# Mutational analysis of a minibinder against an HTH crp-type domain-containing protein

The target was an HTH crp-type domain-containing protein from Oscillospiraceae.

Target sequence, possibly a single domain: MNLIEYEGKKVRIIDTEKRVWEGKVTDYIYPEDNEPEEIESIIIKCKVGRFPGRSIEFTAPEIESIKVLE

Starting binder sequence: SAAERARVVERIAEIRKEFRKISREKLARIERRQNGEGESPEEDAAADEANRQEGQALIAEMEALAEAHPELSSKFESLRKTLNAFMENFMND

Structure prediction before any mutation:
């Protein structure tokens, strides 16, 4: 999974706990900027669900599936 | 110097990590409250204020580093965007 391709796009994420998240990817974080795991991550600004308008970060292992909505 | 630049870049990564931690703590409190499992309102408010103060201190440190290291302006611009997004998580209670 290469999360950088989703930066700036609207996505639907299913996390490893089967929760569904929808929002715009507002940031991509390179592996070397994440300590201690050095694993890439993205931040989405949630549109719907439990945290509308709030930002949440997903590391690659936390994402079961990600799909571009537009 | 190269050593000083490397120390600043490392501190940028640490600031991002600490901000990620306090943002996740806030979202966890919101989720527990939505599920009827929250702490007392007084305890939640104190935790929210502590996270806000921690976040504001990290932002102040980042801005001081950015002023001292204009050669790293693009890294600080990226970090500032991320930190501002996370601070909004504390504004919608």
């Amino acid at each position: 999974m290469n999360l950088i391709e989703y930066e700036g796009k609207k996505v639907r994420i299913i996390d490893t706990e089967k929760r569904v998240w929808e929002g715009k990817v507002t940031d991509y974080i390179y592996p070397e900027d994440n300590e201690p795991e050095e694993i890439e991550s993205i931040i989405i600004k949630c549109k719907v669900g439990r945290f509308p308008g709030r930002s949440i970060e997903f590391t690659a292992p936390e994402i079961e599936s990600i799909k571009v909505l537009e | 110097s190269a050593a000083e630049r490397a120390r600043v870049v490392e501190r940028i990564a640490e600031i991002r990590k600490e901000f990620r931690k306090i943002s996740r703590e806030k979202l966890a409190r919101i989720e527990r409250r939505q599920n009827g499992e929250g702490e007392s309102p007084e305890e939640d408010a104190a935790a929210d204020e502590a996270n806000r103060q921690e976040g504001q201190a990290l932002i102040a440190e980042m801005e001081a580093l950015a002023e001292a290291h204009p050669e790293l302006s693009s890294k600080f611009e990226s970090l500032r965007k991320t930190l501002n997004a996370f601070m909004e998580n504390f504004m919608n209670d």

All structures and effects on binding were computed rather than measured, and may be mistaken.

## The middle of helix 3

The first round, Thr82Lys in the binder's third helix, left predicted binding about the same. Threonine had hydrogen-bonded to target Asp27 and rested against Ile43. In a shifted pose, lysine lay against target Ile29, hydrogen-bonded to Asn34 and formed a salt bridge with Glu57. Binder Arg20 meanwhile lost its hydrogen bond to Asn34 and its packing on Glu57, so gains and losses may have cancelled. The starting design remained the baseline.

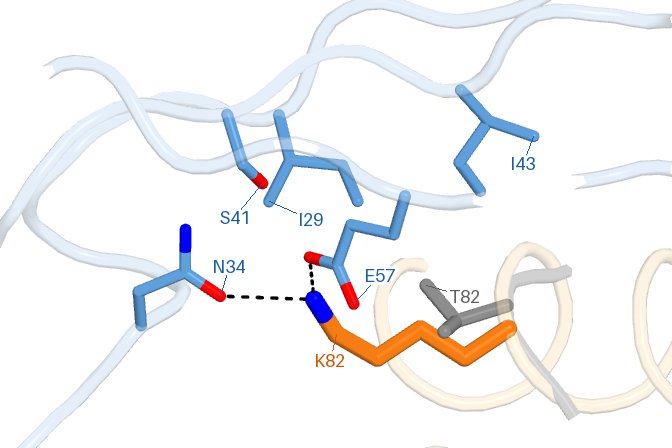
Thr82Lys with target Ile29, Asn34, Ser41, Ile43 and Glu57, the old binder overlaid on the new pose (old side chain gray, new orange, target residues blue). Here and below, any dashes link polar atoms that lie close in one sampled model; the discussion ignores those that don't recur across predictions.

Thr82Ile was predicted to bind better and became the baseline. The pose shifted here too, with isoleucine giving up the hydrogen bond to target Asp27 and settling against Ile29 and Glu57. Binder Arg16 gained a hydrogen bond to target Asn34 and a salt bridge with Glu57. A branched hydrocarbon plausibly suited the nonpolar surface around Ile29, although the new pose may also have contributed.

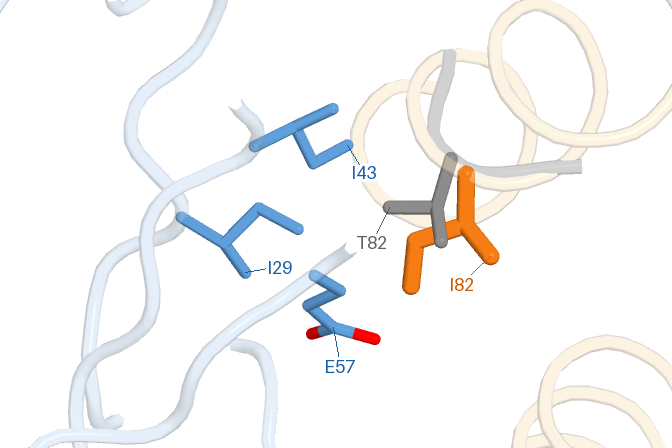
Thr82Ile with target Ile29, Ile43 and Glu57, the old binder overlaid on the new pose.

At the neighbouring position, Lys81Tyr came out behind in the prediction and was dropped. Lysine had lain against target Asp27 and donated a hydrogen bond to the backbone of Tyr28. Tyrosine kept only the packing, perhaps because its rigid ring could not place a donor where the flexible lysine had.

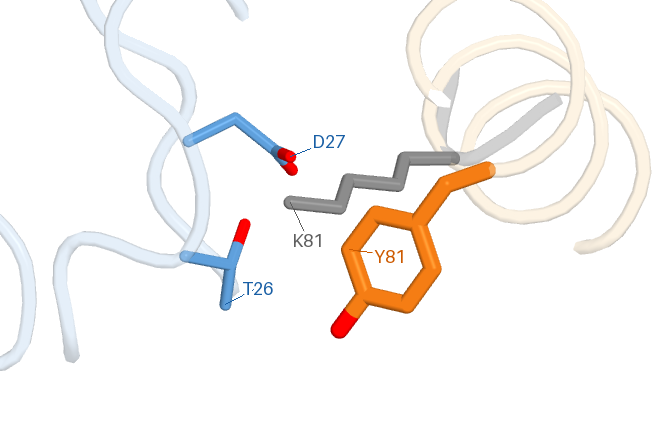
Lys81Tyr with target Thr26 and Asp27, the old binder overlaid on the new pose.

With Lys81Met, predicted affinity also decreased. Methionine, flexible but without an amino group, only grazed target Asp27 and could not donate to the Tyr28 backbone. Both replacements also cost binder Arg20 its bonds to target Glu62 and the Glu57 backbone, so the penalty may not have been purely local. Lys81 was retained.

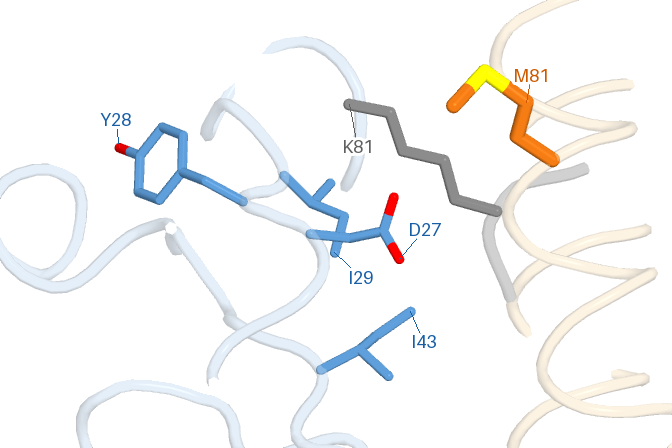
Lys81Met with target Asp27, Tyr28, Ile29 and Ile43.

## The charged face of helix 1

Arg20Pro made predicted binding far weaker and was rejected. Arginine had packed along target Glu57, hydrogen-bonded to its backbone and formed salt bridges with Glu57 and Glu62. Proline scarcely reached Glu57 and offered this acidic patch no positive charge. Having no backbone amide hydrogen, it may also have strained the helix.

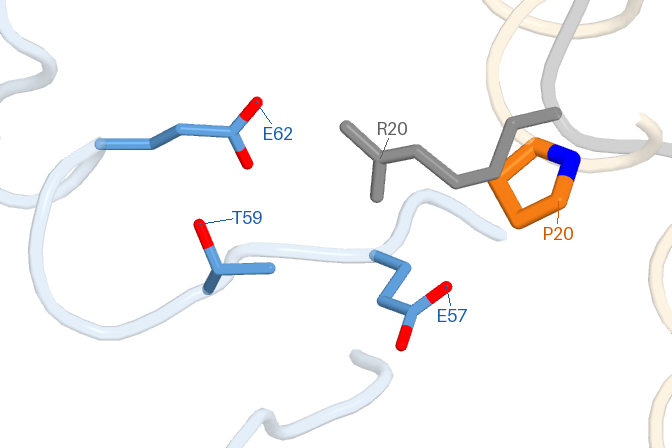
Arg20Pro with target Glu57, Thr59 and Glu62.

Further along the helix, Glu31Ser was predicted to bind worse and was not kept. Serine still touched target Phe51, but the salt bridge with Arg50 gave way to a hydrogen bond, suggesting that a neutral group was a poorer partner for that arginine. Binder Arg20 also lost its hydrogen bond to the backbone of target Glu57.

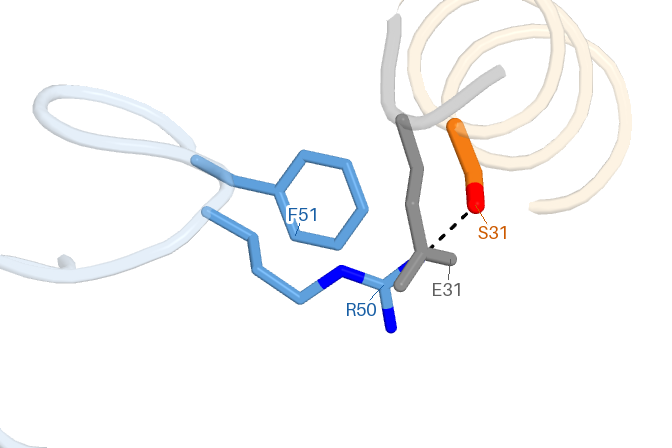
Glu31Ser with target Arg50 and Phe51.

## The flanks of the helix 3 contact

Ser78Ala increased predicted affinity and was carried forward. Serine had both touched and hydrogen-bonded to target Asp33, whereas alanine only touched it. Elsewhere, binder Ile82 gained packing against target Ile43, and binder Glu88 traded a hydrogen bond to target Ser55 for a salt bridge with Lys45. Alanine's preference for helices and the added nonpolar contact may have outweighed the lost hydrogen bonding.

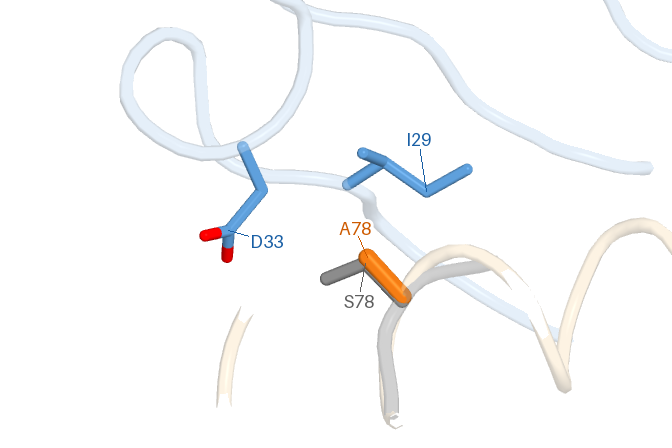
Ser78Ala with target Ile29 and Asp33.

Glu49Arg+Glu88Asp came out ahead in the prediction, and both mutations entered the baseline. Position 49, in helix 2, had no lasting target contact before or after. The shorter Asp88 preserved the salt bridge with target Lys45 and the packing on Ser55 while adding a hydrogen bond to Ser55, and binder Leu27 gained contact with target Trp21. Aspartate offered the more visible explanation, but neither mutation was tested alone.

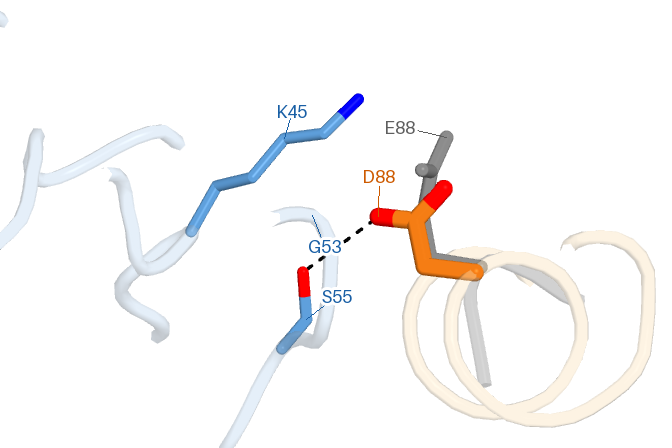
Glu88Asp with target Lys45, Gly53 and Ser55.

## Helix 1 and the C-terminal contacts

Arg20Lys+Met91Lys was far less likely to bind, by the model, and was discarded. Lys20 maintained salt bridges with target Glu57 and Glu62 but lost arginine's packing and backbone hydrogen bond at Glu57. In the binder's terminal loop, where methionine had made no stable contact, Lys91 brought a positive charge near target Lys45, and the bridge from binder Asp88 to Lys45 disappeared. Either mutation could have contributed.

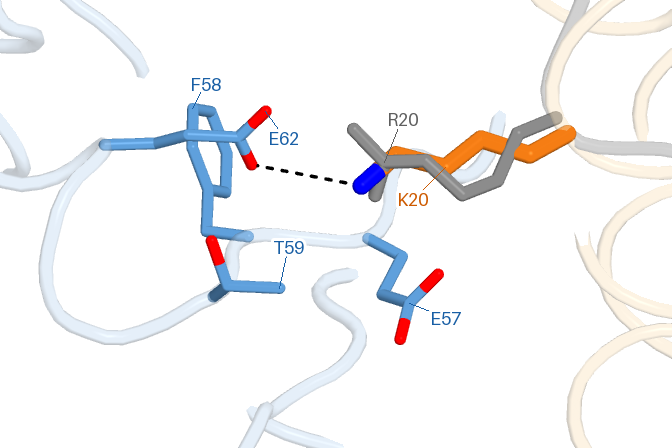
Arg20Lys with target Glu57, Phe58, Thr59 and Glu62.

For Arg5Phe+Asp88Lys, predicted affinity decreased sharply, and the baseline stood. The binder could not be placed reliably, so no new contacts could be read. Arg5, early in helix 1, had not engaged the target consistently, whereas Asp88 had paired with target Lys45. Repulsion after the charge reversal was a plausible cause, but an effect of Phe5 could not be excluded.

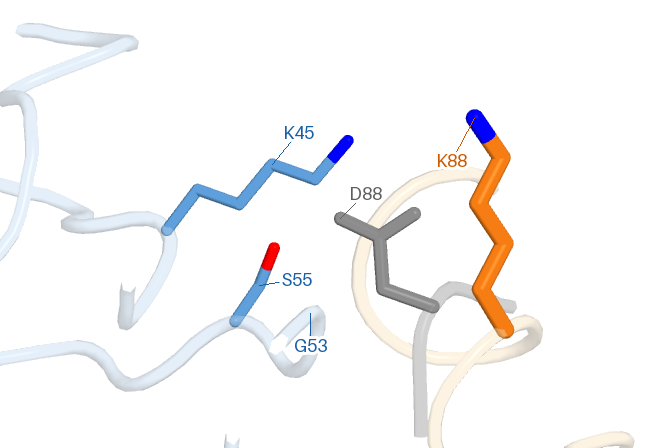
Asp88Lys with target Lys45, Gly53 and Ser55.

Arg20Lys alone was predicted to bind worse and was set aside. Lysine held the salt bridge with target Glu62 but none of arginine's contacts with Glu57. Positive charge therefore seemed insufficient here: arginine's longer reach and broad guanidinium group probably let it engage side chains and backbone together.

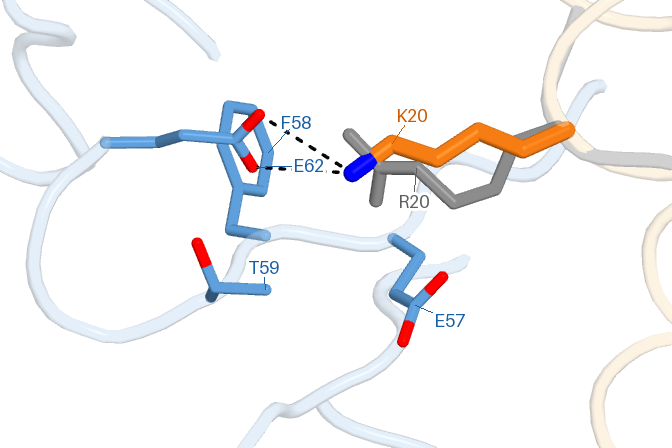
Arg20Lys with target Glu57, Phe58, Thr59 and Glu62.

Asp88Thr came out about level in the prediction, and Asp88 stayed. Threonine lost the salt bridge with target Lys45 and the hydrogen bond to Ser55, and instead nestled against Arg54 as well as Ser55. Either this packing compensated, or the polar contacts had contributed little.

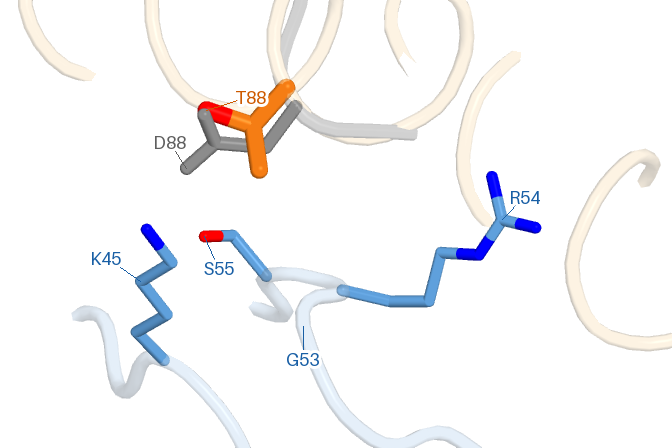
Asp88Thr with target Lys45, Gly53, Arg54 and Ser55.

## Helix 2 and the margins of the interface

Ala57Gly left predicted affinity essentially unchanged and was not adopted. Neither residue at this helix 2 position made steady contact with the target. Binder Arg16 gained a hydrogen bond to the backbone of target Glu35, with no evident net benefit.

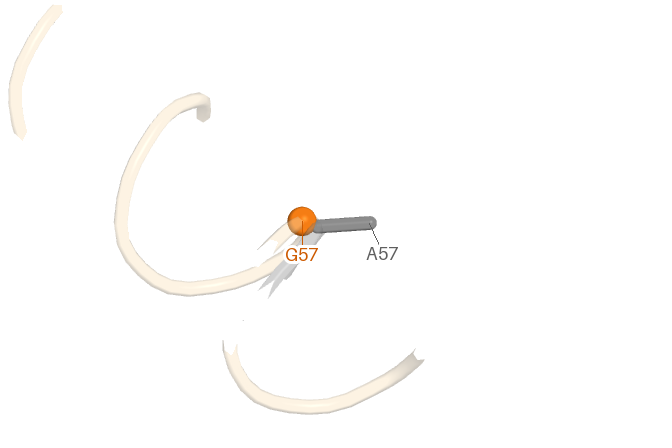
Ala57Gly, with no target residue close enough to be drawn.

Predicted binding was similarly unaffected by Glu67Ala, and the baseline was kept. The mutation removed a negative charge from helix 2, but neither glutamate nor alanine had a regular partner on the target.

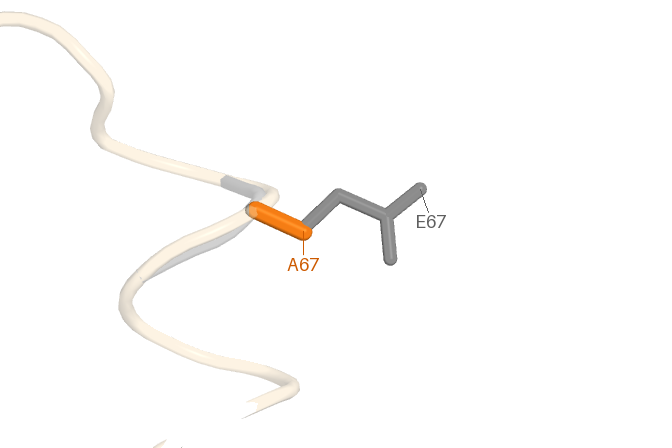
Glu67Ala, with no target residue near enough to show.

Met91Lys on its own gave weaker predicted binding and was rejected. Neither side chain contacted the target persistently, yet binder Asp88 again lost its salt bridge with target Lys45. The added positive charge may have disturbed that pairing, but Asp88Thr had lost the same bridge without penalty, so the contacts did not fully explain the result.

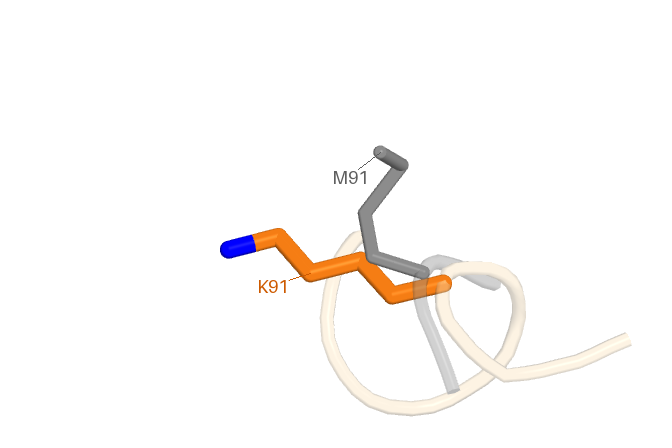
Met91Lys, with no target residue close enough to be drawn.

Arg20Lys+Met62Ile came out behind in the prediction and was not carried forward. Lys20 again bridged to target Glu62 while losing Glu57, and position 62, in helix 2, had no stable target contact with either side chain. Binder Lys81 and Ile82 also lost packing on target Ile29 and Ile43, respectively. The outcome resembled that of Arg20Lys alone, with no sign of rescue by Ile62.

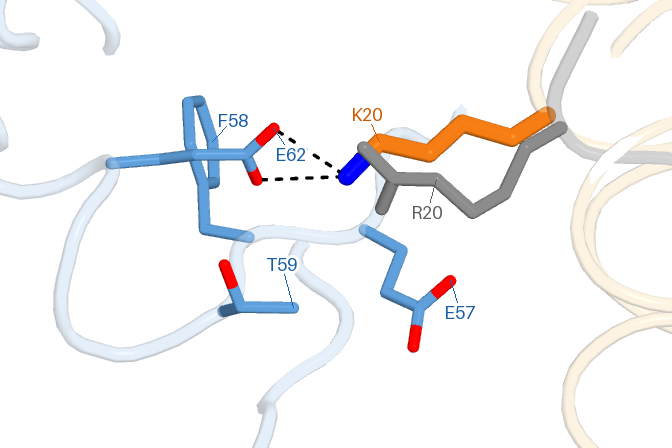
Arg20Lys with target Glu57, Phe58, Thr59 and Glu62.

Leu83Gln+Met87Lys was about as likely to bind as the baseline, by the model, and did not replace it. These helix 3 positions changed from nonpolar to polar without steadily touching the target in either form. The salt bridge between binder Asp88 and target Lys45 was lost, further suggesting that it was dispensable.

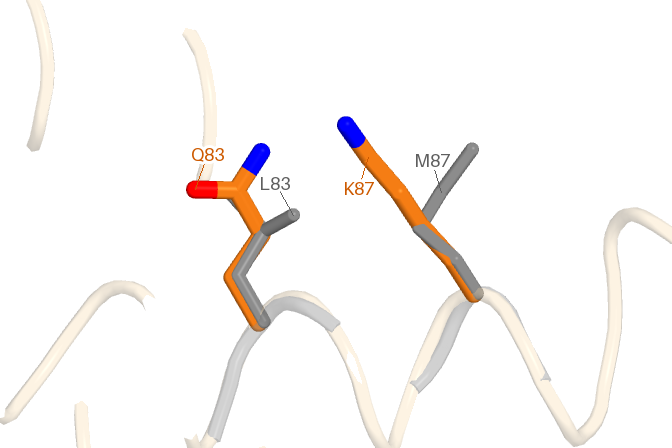
Leu83Gln+Met87Lys, with no target residue near enough to show.

## The interface as a whole

The best design carried Glu49Arg+Ser78Ala+Thr82Ile+Glu88Asp. It was predicted to bind far better than the starting design, and its interface was modelled with confidence.

Final binder sequence: SAAERARVVERIAEIRKEFRKISREKLARIERRQNGEGESPEEDAAADRANRQEGQALIAEMEALAEAHPELSSKFEALRKILNAFMDNFMND

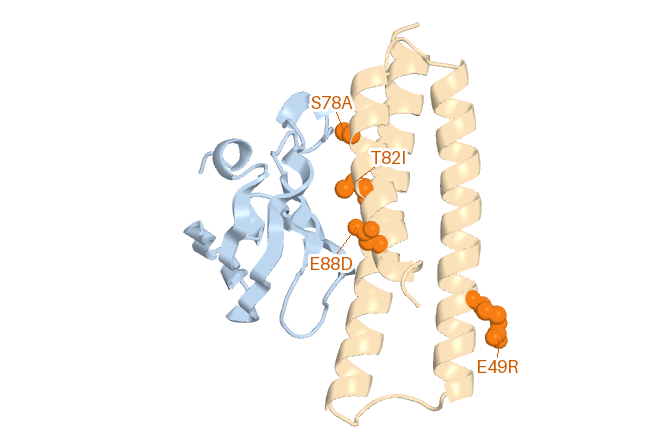
The final complex, with the target in pale blue, the binder in pale orange and the side chains that differ from the start as orange spheres.

On binder helix 1, the predictions favored long side chains of complementary charge: arginine at position 20, facing target Glu57 and Glu62, and glutamate at 31, facing target Arg19 and Arg50. Binder Arg16 and Arg24 also engaged the acidic patch, while Leu27 and Ile30 covered target Phe51, although these positions were never varied.

On binder helix 3, the predictions favored a small nonpolar alanine at 78, a lysine at 81 able to reach the backbone of target Tyr28, and a branched hydrophobic residue at 82 against target Ile29 and Ile43. Position 88 accepted aspartate or threonine about equally. They argued against proline or even lysine at 20, serine at 31, tyrosine or methionine at 81, and lysine at 91. Lysine at 88, beside target Lys45, was also suspect, though it was tested only alongside another mutation.